The target is a response regulator receiver domain-containing protein from Pseudomonadota.

Target sequence: MITQARVCIVDDDDGVRESIASFFASVGMSVATFRAAEDLLSSERLPIADFVVSDLHMPGMSGVGLLQEVRARRPDLPVVIMTAFGTAEARAQATQLGVHAFLCKPVDPENLLVLIRTALVGDTANQ

Starting minibinder: MKKKYKYKEAREILKEKFKDEKGLEKVSNRMLFGLFSNLSAMGLKEYTEEELVETYKKTAKRLQ

The predicted pose of the binder on its target:
């Protein structure tokens, strides 16, 4: 059940960020959005988050950089990275850091919901 | 004319454009997520209204 799951969304593209937030809210999630990784990392939402969805390529800290910081602070917090361009190097870094999924845009909204549901049911320590 | 469309602006344009076209008239949150994800995948930060409309139609085909 993904109802009331606390999700943080990080993406500098206003359209993507707002559309994801609206979609997640429509299925009952508690959504917080951030334009930059640094804004999430300084937020009171990070300590209580159940799931993070982040873009890879952003001004300032990248999605892989964010994943690394999240792992240091919240070792078990699932993180999905979405990107228009993924490289083998970025995917390998994310995998080594325990990313929950590394997705190429365009993202199927229903597939993203399945990934969230899976993470919330099957969580383990520091994946 | 290319511009950066805001979420609500895009929604209203598409609702008006497709108000009488069955299968496209419901500009749902799911469809809009698909749309903006697709625009991002195409590398389009700025685009014309025509590009917005055409990408919405492509998104609808893919998600249906």

All structures and binding outcomes here are computed, and none has been checked by experiment.

## Variant 1

Problem: The starting binder is our template until a variant beats it. What happens with N to Q at position 29, N to I at 38 and A to L at 41?

Solution: Predicted affinity falls sharply, and no reliable pose emerges. The binder's N38 and A41 sat against target P106, so bulkier groups may crowd that loop, though Q29 could also be responsible.

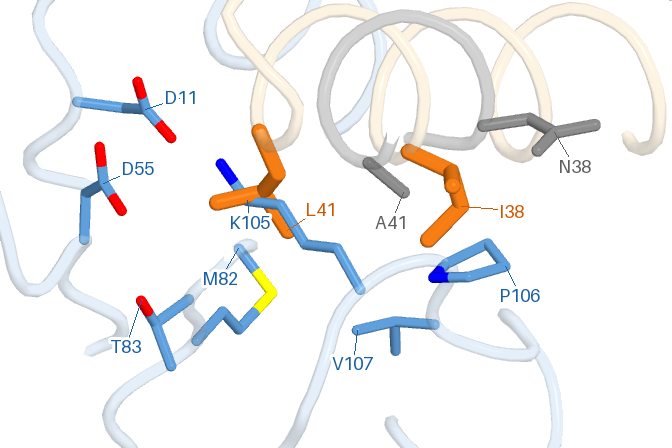
Binder mutations A to L at 41 and N to I at 38 (old gray, new orange), overlaid on the template pose near target K105 and P106 (blue). In every panel, a dashed line is a polar contact in that particular model; only those that persist from model to model count as bonds in the text.

## Variant 2

Problem: What about Y to H at position 7, M to F at 31 and R to M at 62?

Solution: Predicted affinity rises, making this the template. Binder position 7 trades target S19 and S22 for D14 and G15, keeping E18. M62 offers target P106 an uncharged partner, plausibly a better match, while F31 makes no lasting contact. No mutation can be credited alone.

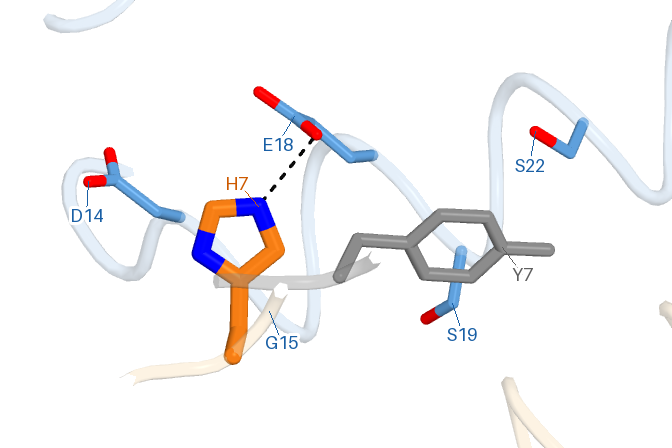
Y to H at 7, with target D14, G15, E18, S19 and S22.

## Variant 3

Problem: How do R to W at position 30 and K to Y at 45 fare?

Solution: By the model, binding is far less likely and the pose uncertain. The old side chains formed salt bridges with target E110 and D12 respectively, which neutral aromatics cannot replace.

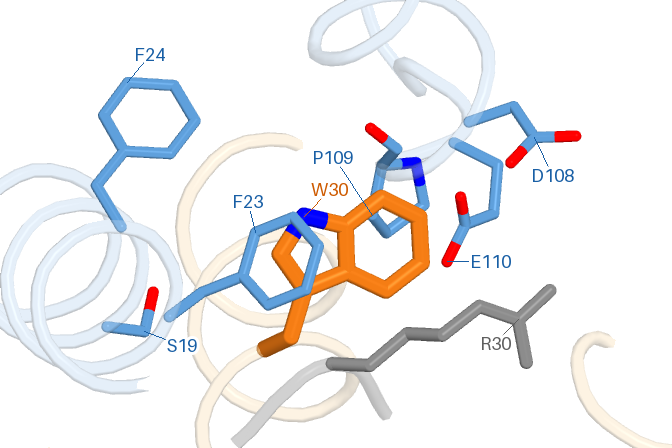
R to W at 30, overlaid on the template pose near target F23, P109 and E110.

## Variant 4

Problem: What follows from G to Y at position 34, S to V at 37 and Y to P at 47?

Solution: Predicted affinity plunges, with no dependable pose. The binder's S37 hydrogen-bonded to the backbone of target V107, and valine lacks the necessary hydroxyl. The other two positions only grazed the target but may contribute.

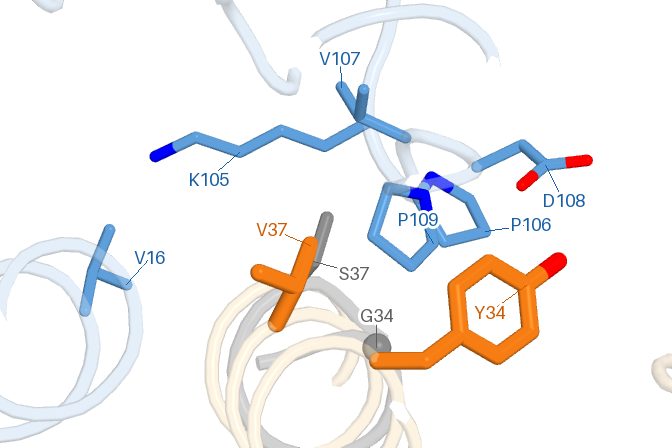
S to V at 37 and G to Y at 34, beside target residues K105 through P109.

## Variant 5

Problem: What do F to D at position 33 and F to Y at 36 do?

Solution: The model finds binding much less likely and cannot settle on a pose. The binder's F33 nestled among target I20, F23, V107, P109 and L112, a greasy pocket where burying a charge is probably costly.

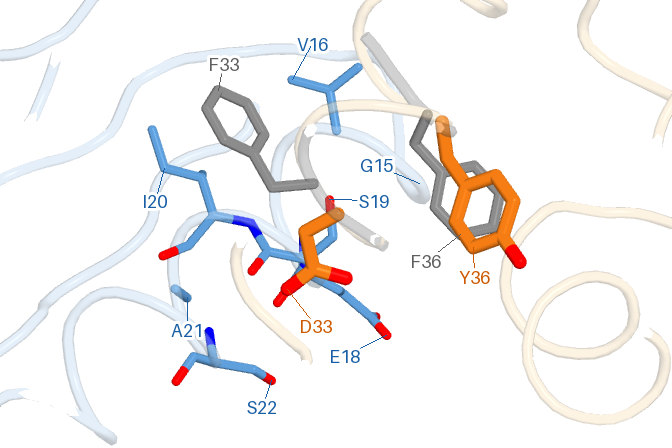
F to D at 33 and F to Y at 36, overlaid on the template pose near target V16, S19 and I20.

## Variant 6

Problem: How about H to Y at position 7, S to T at 37 and K to A at 58?

Solution: Predicted affinity holds about level, so the template stays. The binder's T37 keeps the hydrogen bond to target V107, suggesting another small hydroxyl serves. Y7 returns to target S19 and S22, and position 58 has no stable contact either way.

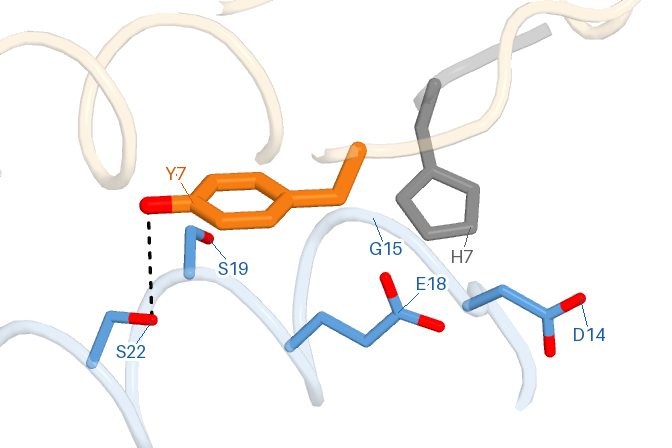
H to Y at 7, with target E18, S19 and S22.

## Variant 7

Problem: And H to Y at position 7 with D to G at 20 and E to K at 46?

Solution: This variant is more likely to bind, by the model, and becomes the template. Y7 keeps the histidine's contacts and adds target S19. The two loop mutations lie off the interface but make the binder more positive, which may suit this acidic target. Since Y7 also appeared in the level variant 6, they may well matter.

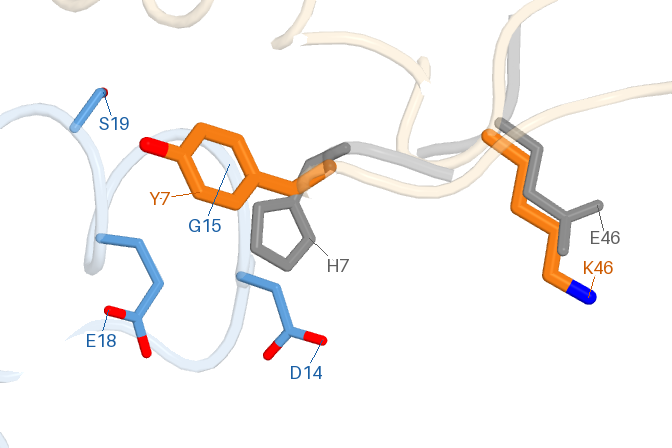
H to Y at 7 and E to K at 46, with target D14, G15, E18 and S19.

## Variant 8

Problem: What comes of F to I at position 33 and F to S at 36?

Solution: Predicted affinity drops steeply, leaving no trustworthy pose. The binder's F33 filled the hydrophobic pocket and F36 lay over target G15 and S19. Smaller side chains probably leave those surfaces poorly covered.

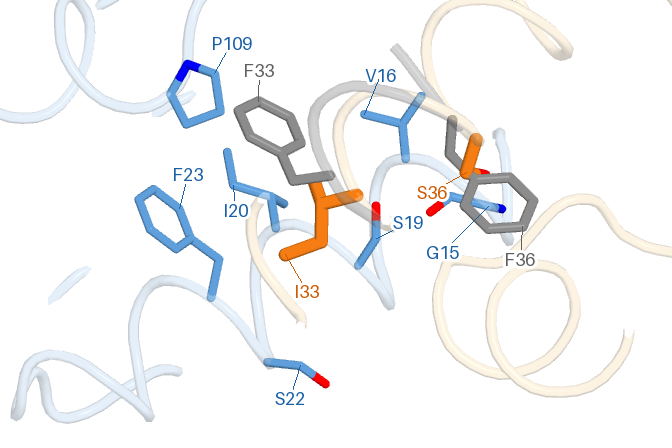
F to I at 33 and F to S at 36, overlaid on the template pose near target G15, S19 and F23.

## Variant 9

Problem: What about Y to T at position 47 and M to I at 62?

Solution: Modelled binding becomes far less likely, with the pose unresolved. The binder's M62 rested on target P106, where branched isoleucine may fit poorly. Y47 only brushed the target, so contacts say little about its role.

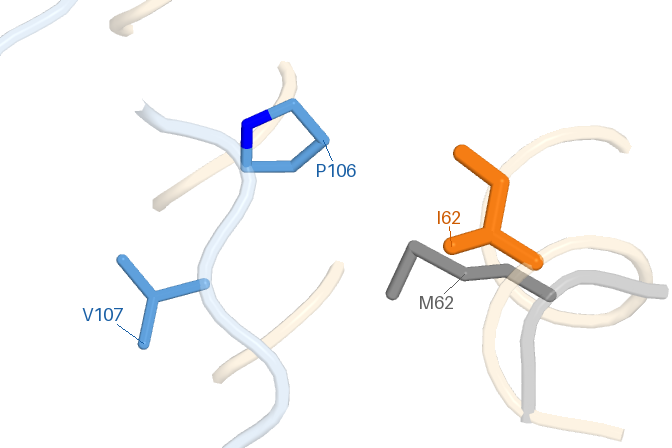
M to I at 62, beside target P106 and V107.

## Variant 10

Problem: How do N to V at position 29 and S to N at 40 compare?

Solution: Predicted affinity falls a long way. V29 still meets target S22 and F23, while N40 keeps the hydrogen bond to target K105 and adds one to D13. The binder's K45 stops leaning on that aspartate, but the contacts hardly explain so large a fall.

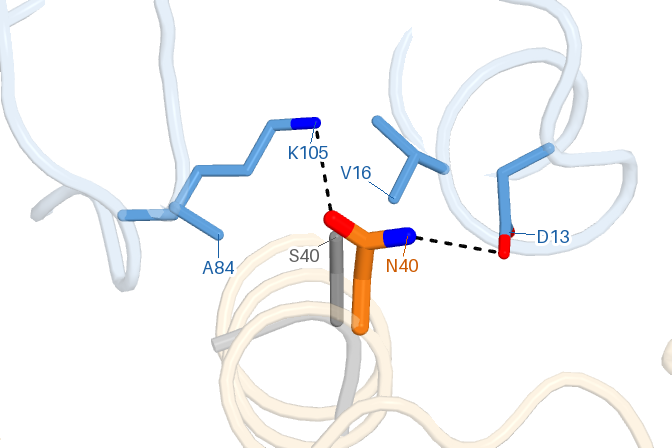
S to N at 40, with target D13, V16, A84 and K105.

## Variant 11

Problem: What happens with E to K at position 25 and G to A at 34?

Solution: Predicted affinity climbs, and both mutations join the template. A34 rests against target P109, which glycine only skimmed, and alanine generally steadies a helix. K25 has no lasting contact but may help through charge; the effects are not separated.

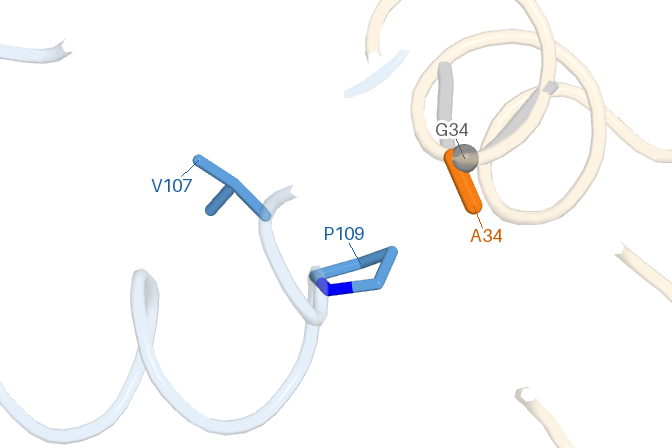
G to A at 34, beside target V107 and P109.

## Variant 12

Problem: What do R to K at position 30 and Y to L at 47 do?

Solution: The model rates binding much less likely. K30 retains arginine's contacts, including the salt bridge to target E110. However, position 47 loses its light touch on the target, and the binder's K45 loses its bridge to target D12. Perhaps Y47 helps position that binder loop.

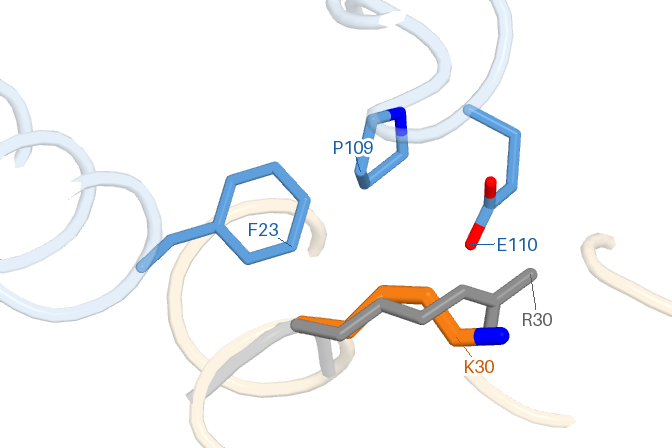
R to K at 30, with target F23, P109 and E110.

## Variant 13

Problem: How about Y to E at position 7, A to Y at 34 and Y to F at 47?

Solution: Predicted affinity tumbles. E7 loses target E18 and S19 and puts a negative charge beside target D14, a likely repulsion. Y34 gains contacts, while F47 no longer holds any.

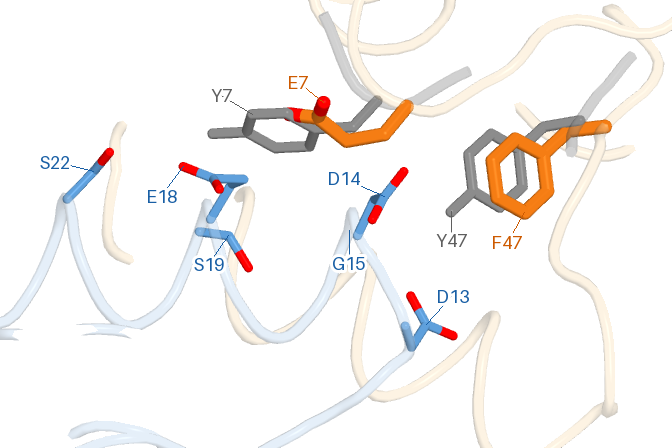
Y to E at 7 and Y to F at 47, with target D13, D14, G15 and E18.

## Variant 14

Problem: And A to Y at position 34 with A to S at 41 and M to R at 62?

Solution: Binding is less likely, by the model. Y34 spreads along target residues P106 through P109 and S41 stays on target K105, but R62 lets go of target P106. Wider contact at one position does not guarantee an overall gain.

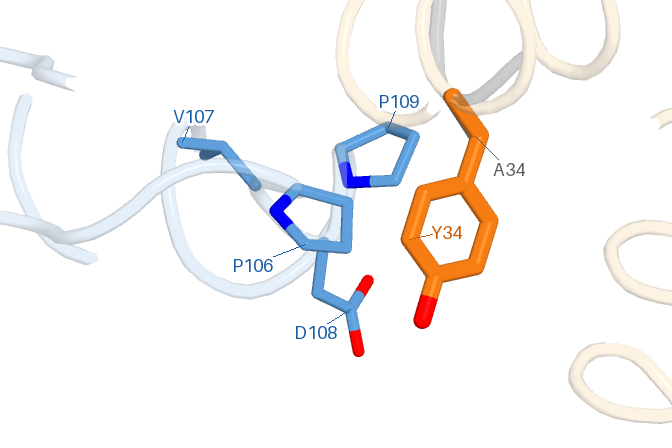
A to Y at 34, along target residues P106 through P109.

## Variant 15

Problem: What follows from F to H at position 33, L to F at 44 and M to R at 62?

Solution: Predicted affinity falls heavily, without a convincing pose. Polar histidine probably suits the target's hydrophobic pocket poorly. The binder also gives up M62, a partner of target P106, whereas L44 was peripheral.

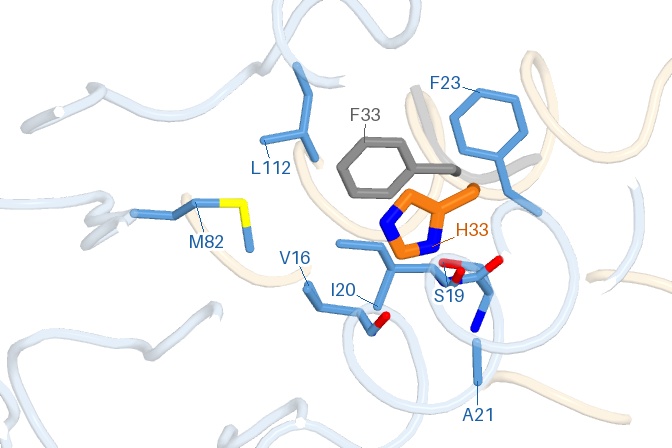
F to H at 33, overlaid on the template pose near target I20, F23 and L112.

## Variant 16

Problem: How do N to T at position 29 and S to R at 37 fare?

Solution: The variant is far less likely to bind, by the model. T29 gains a hydrogen bond to target S26, but long R37 abandons target V107 for M82 and T83. The binder's S40 also loses target K105, suggesting that arginine disrupts its neighborhood.

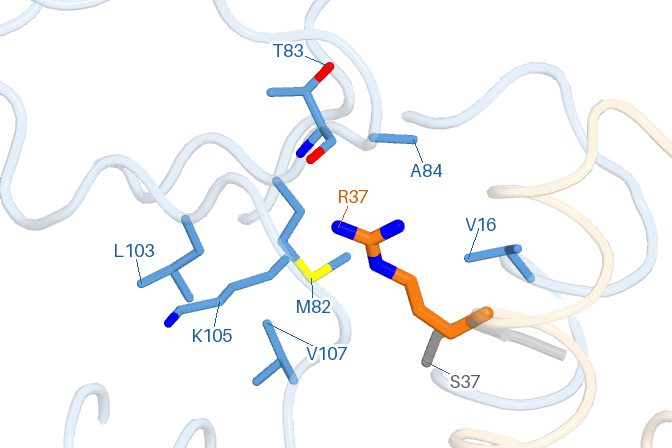
S to R at 37, with target M82, T83, K105 and V107.

## Variant 17

Problem: What comes of N to I at position 29, L to E at 32 and F to W at 36?

Solution: Predicted affinity sinks sharply. I29 keeps target F23 but loses S22 and S26, serines that may prefer a polar partner. The binder's E32 and W36 keep the old contacts, though their charge and bulk could carry costs.

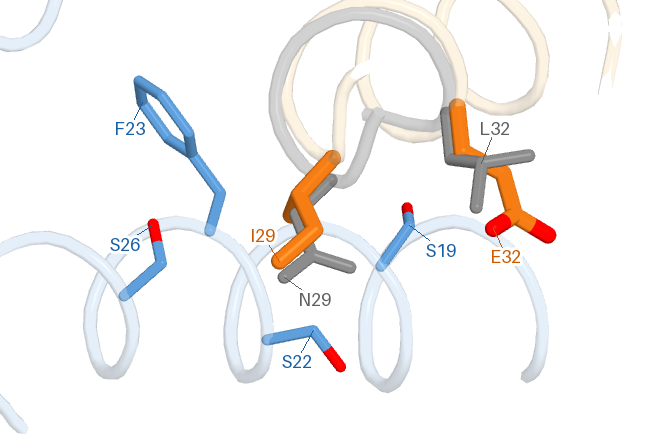
N to I at 29 and L to E at 32, with target S19, S22, F23 and S26.

## What this target wants

Variant 11 is the best design, with predicted affinity far above the start. It carries G20, K25, F31, A34, K46 and M62, with the original Y7 restored.

Final sequence: MKKKYKYKEAREILKEKFKGEKGLKKVSNRFLFALFSNLSAMGLKKYTEEELVETYKKTAKMLQ

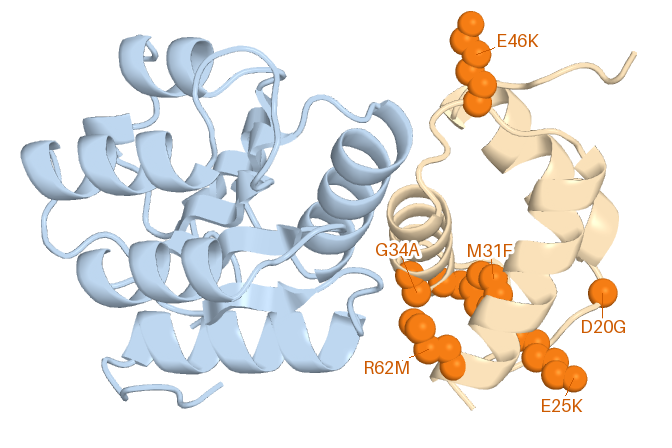
The final complex, with the target pale blue, the binder pale orange and side chains changed from the start as orange spheres.

The predictions favor an interface built on the binder's second helix: F33 in the pocket around target I20, F23 and L112, F36 over target G15 and S19, and a small A34 against target P109. Small hydroxyl side chains at 37 and 40 hydrogen-bond to the target's V107 backbone and K105, and polar N29 lies by its serines.

Around this core, they favor R30 and K45 opposite target E110 and D12, an aromatic ring at 7, methionine at 62 and tyrosine at 47. They disfavor polar or smaller residues at 33, a long side chain at 37, tyrosine at 34 and an acid at 7. Because every variant combines mutations, each of these preferences remains an inference.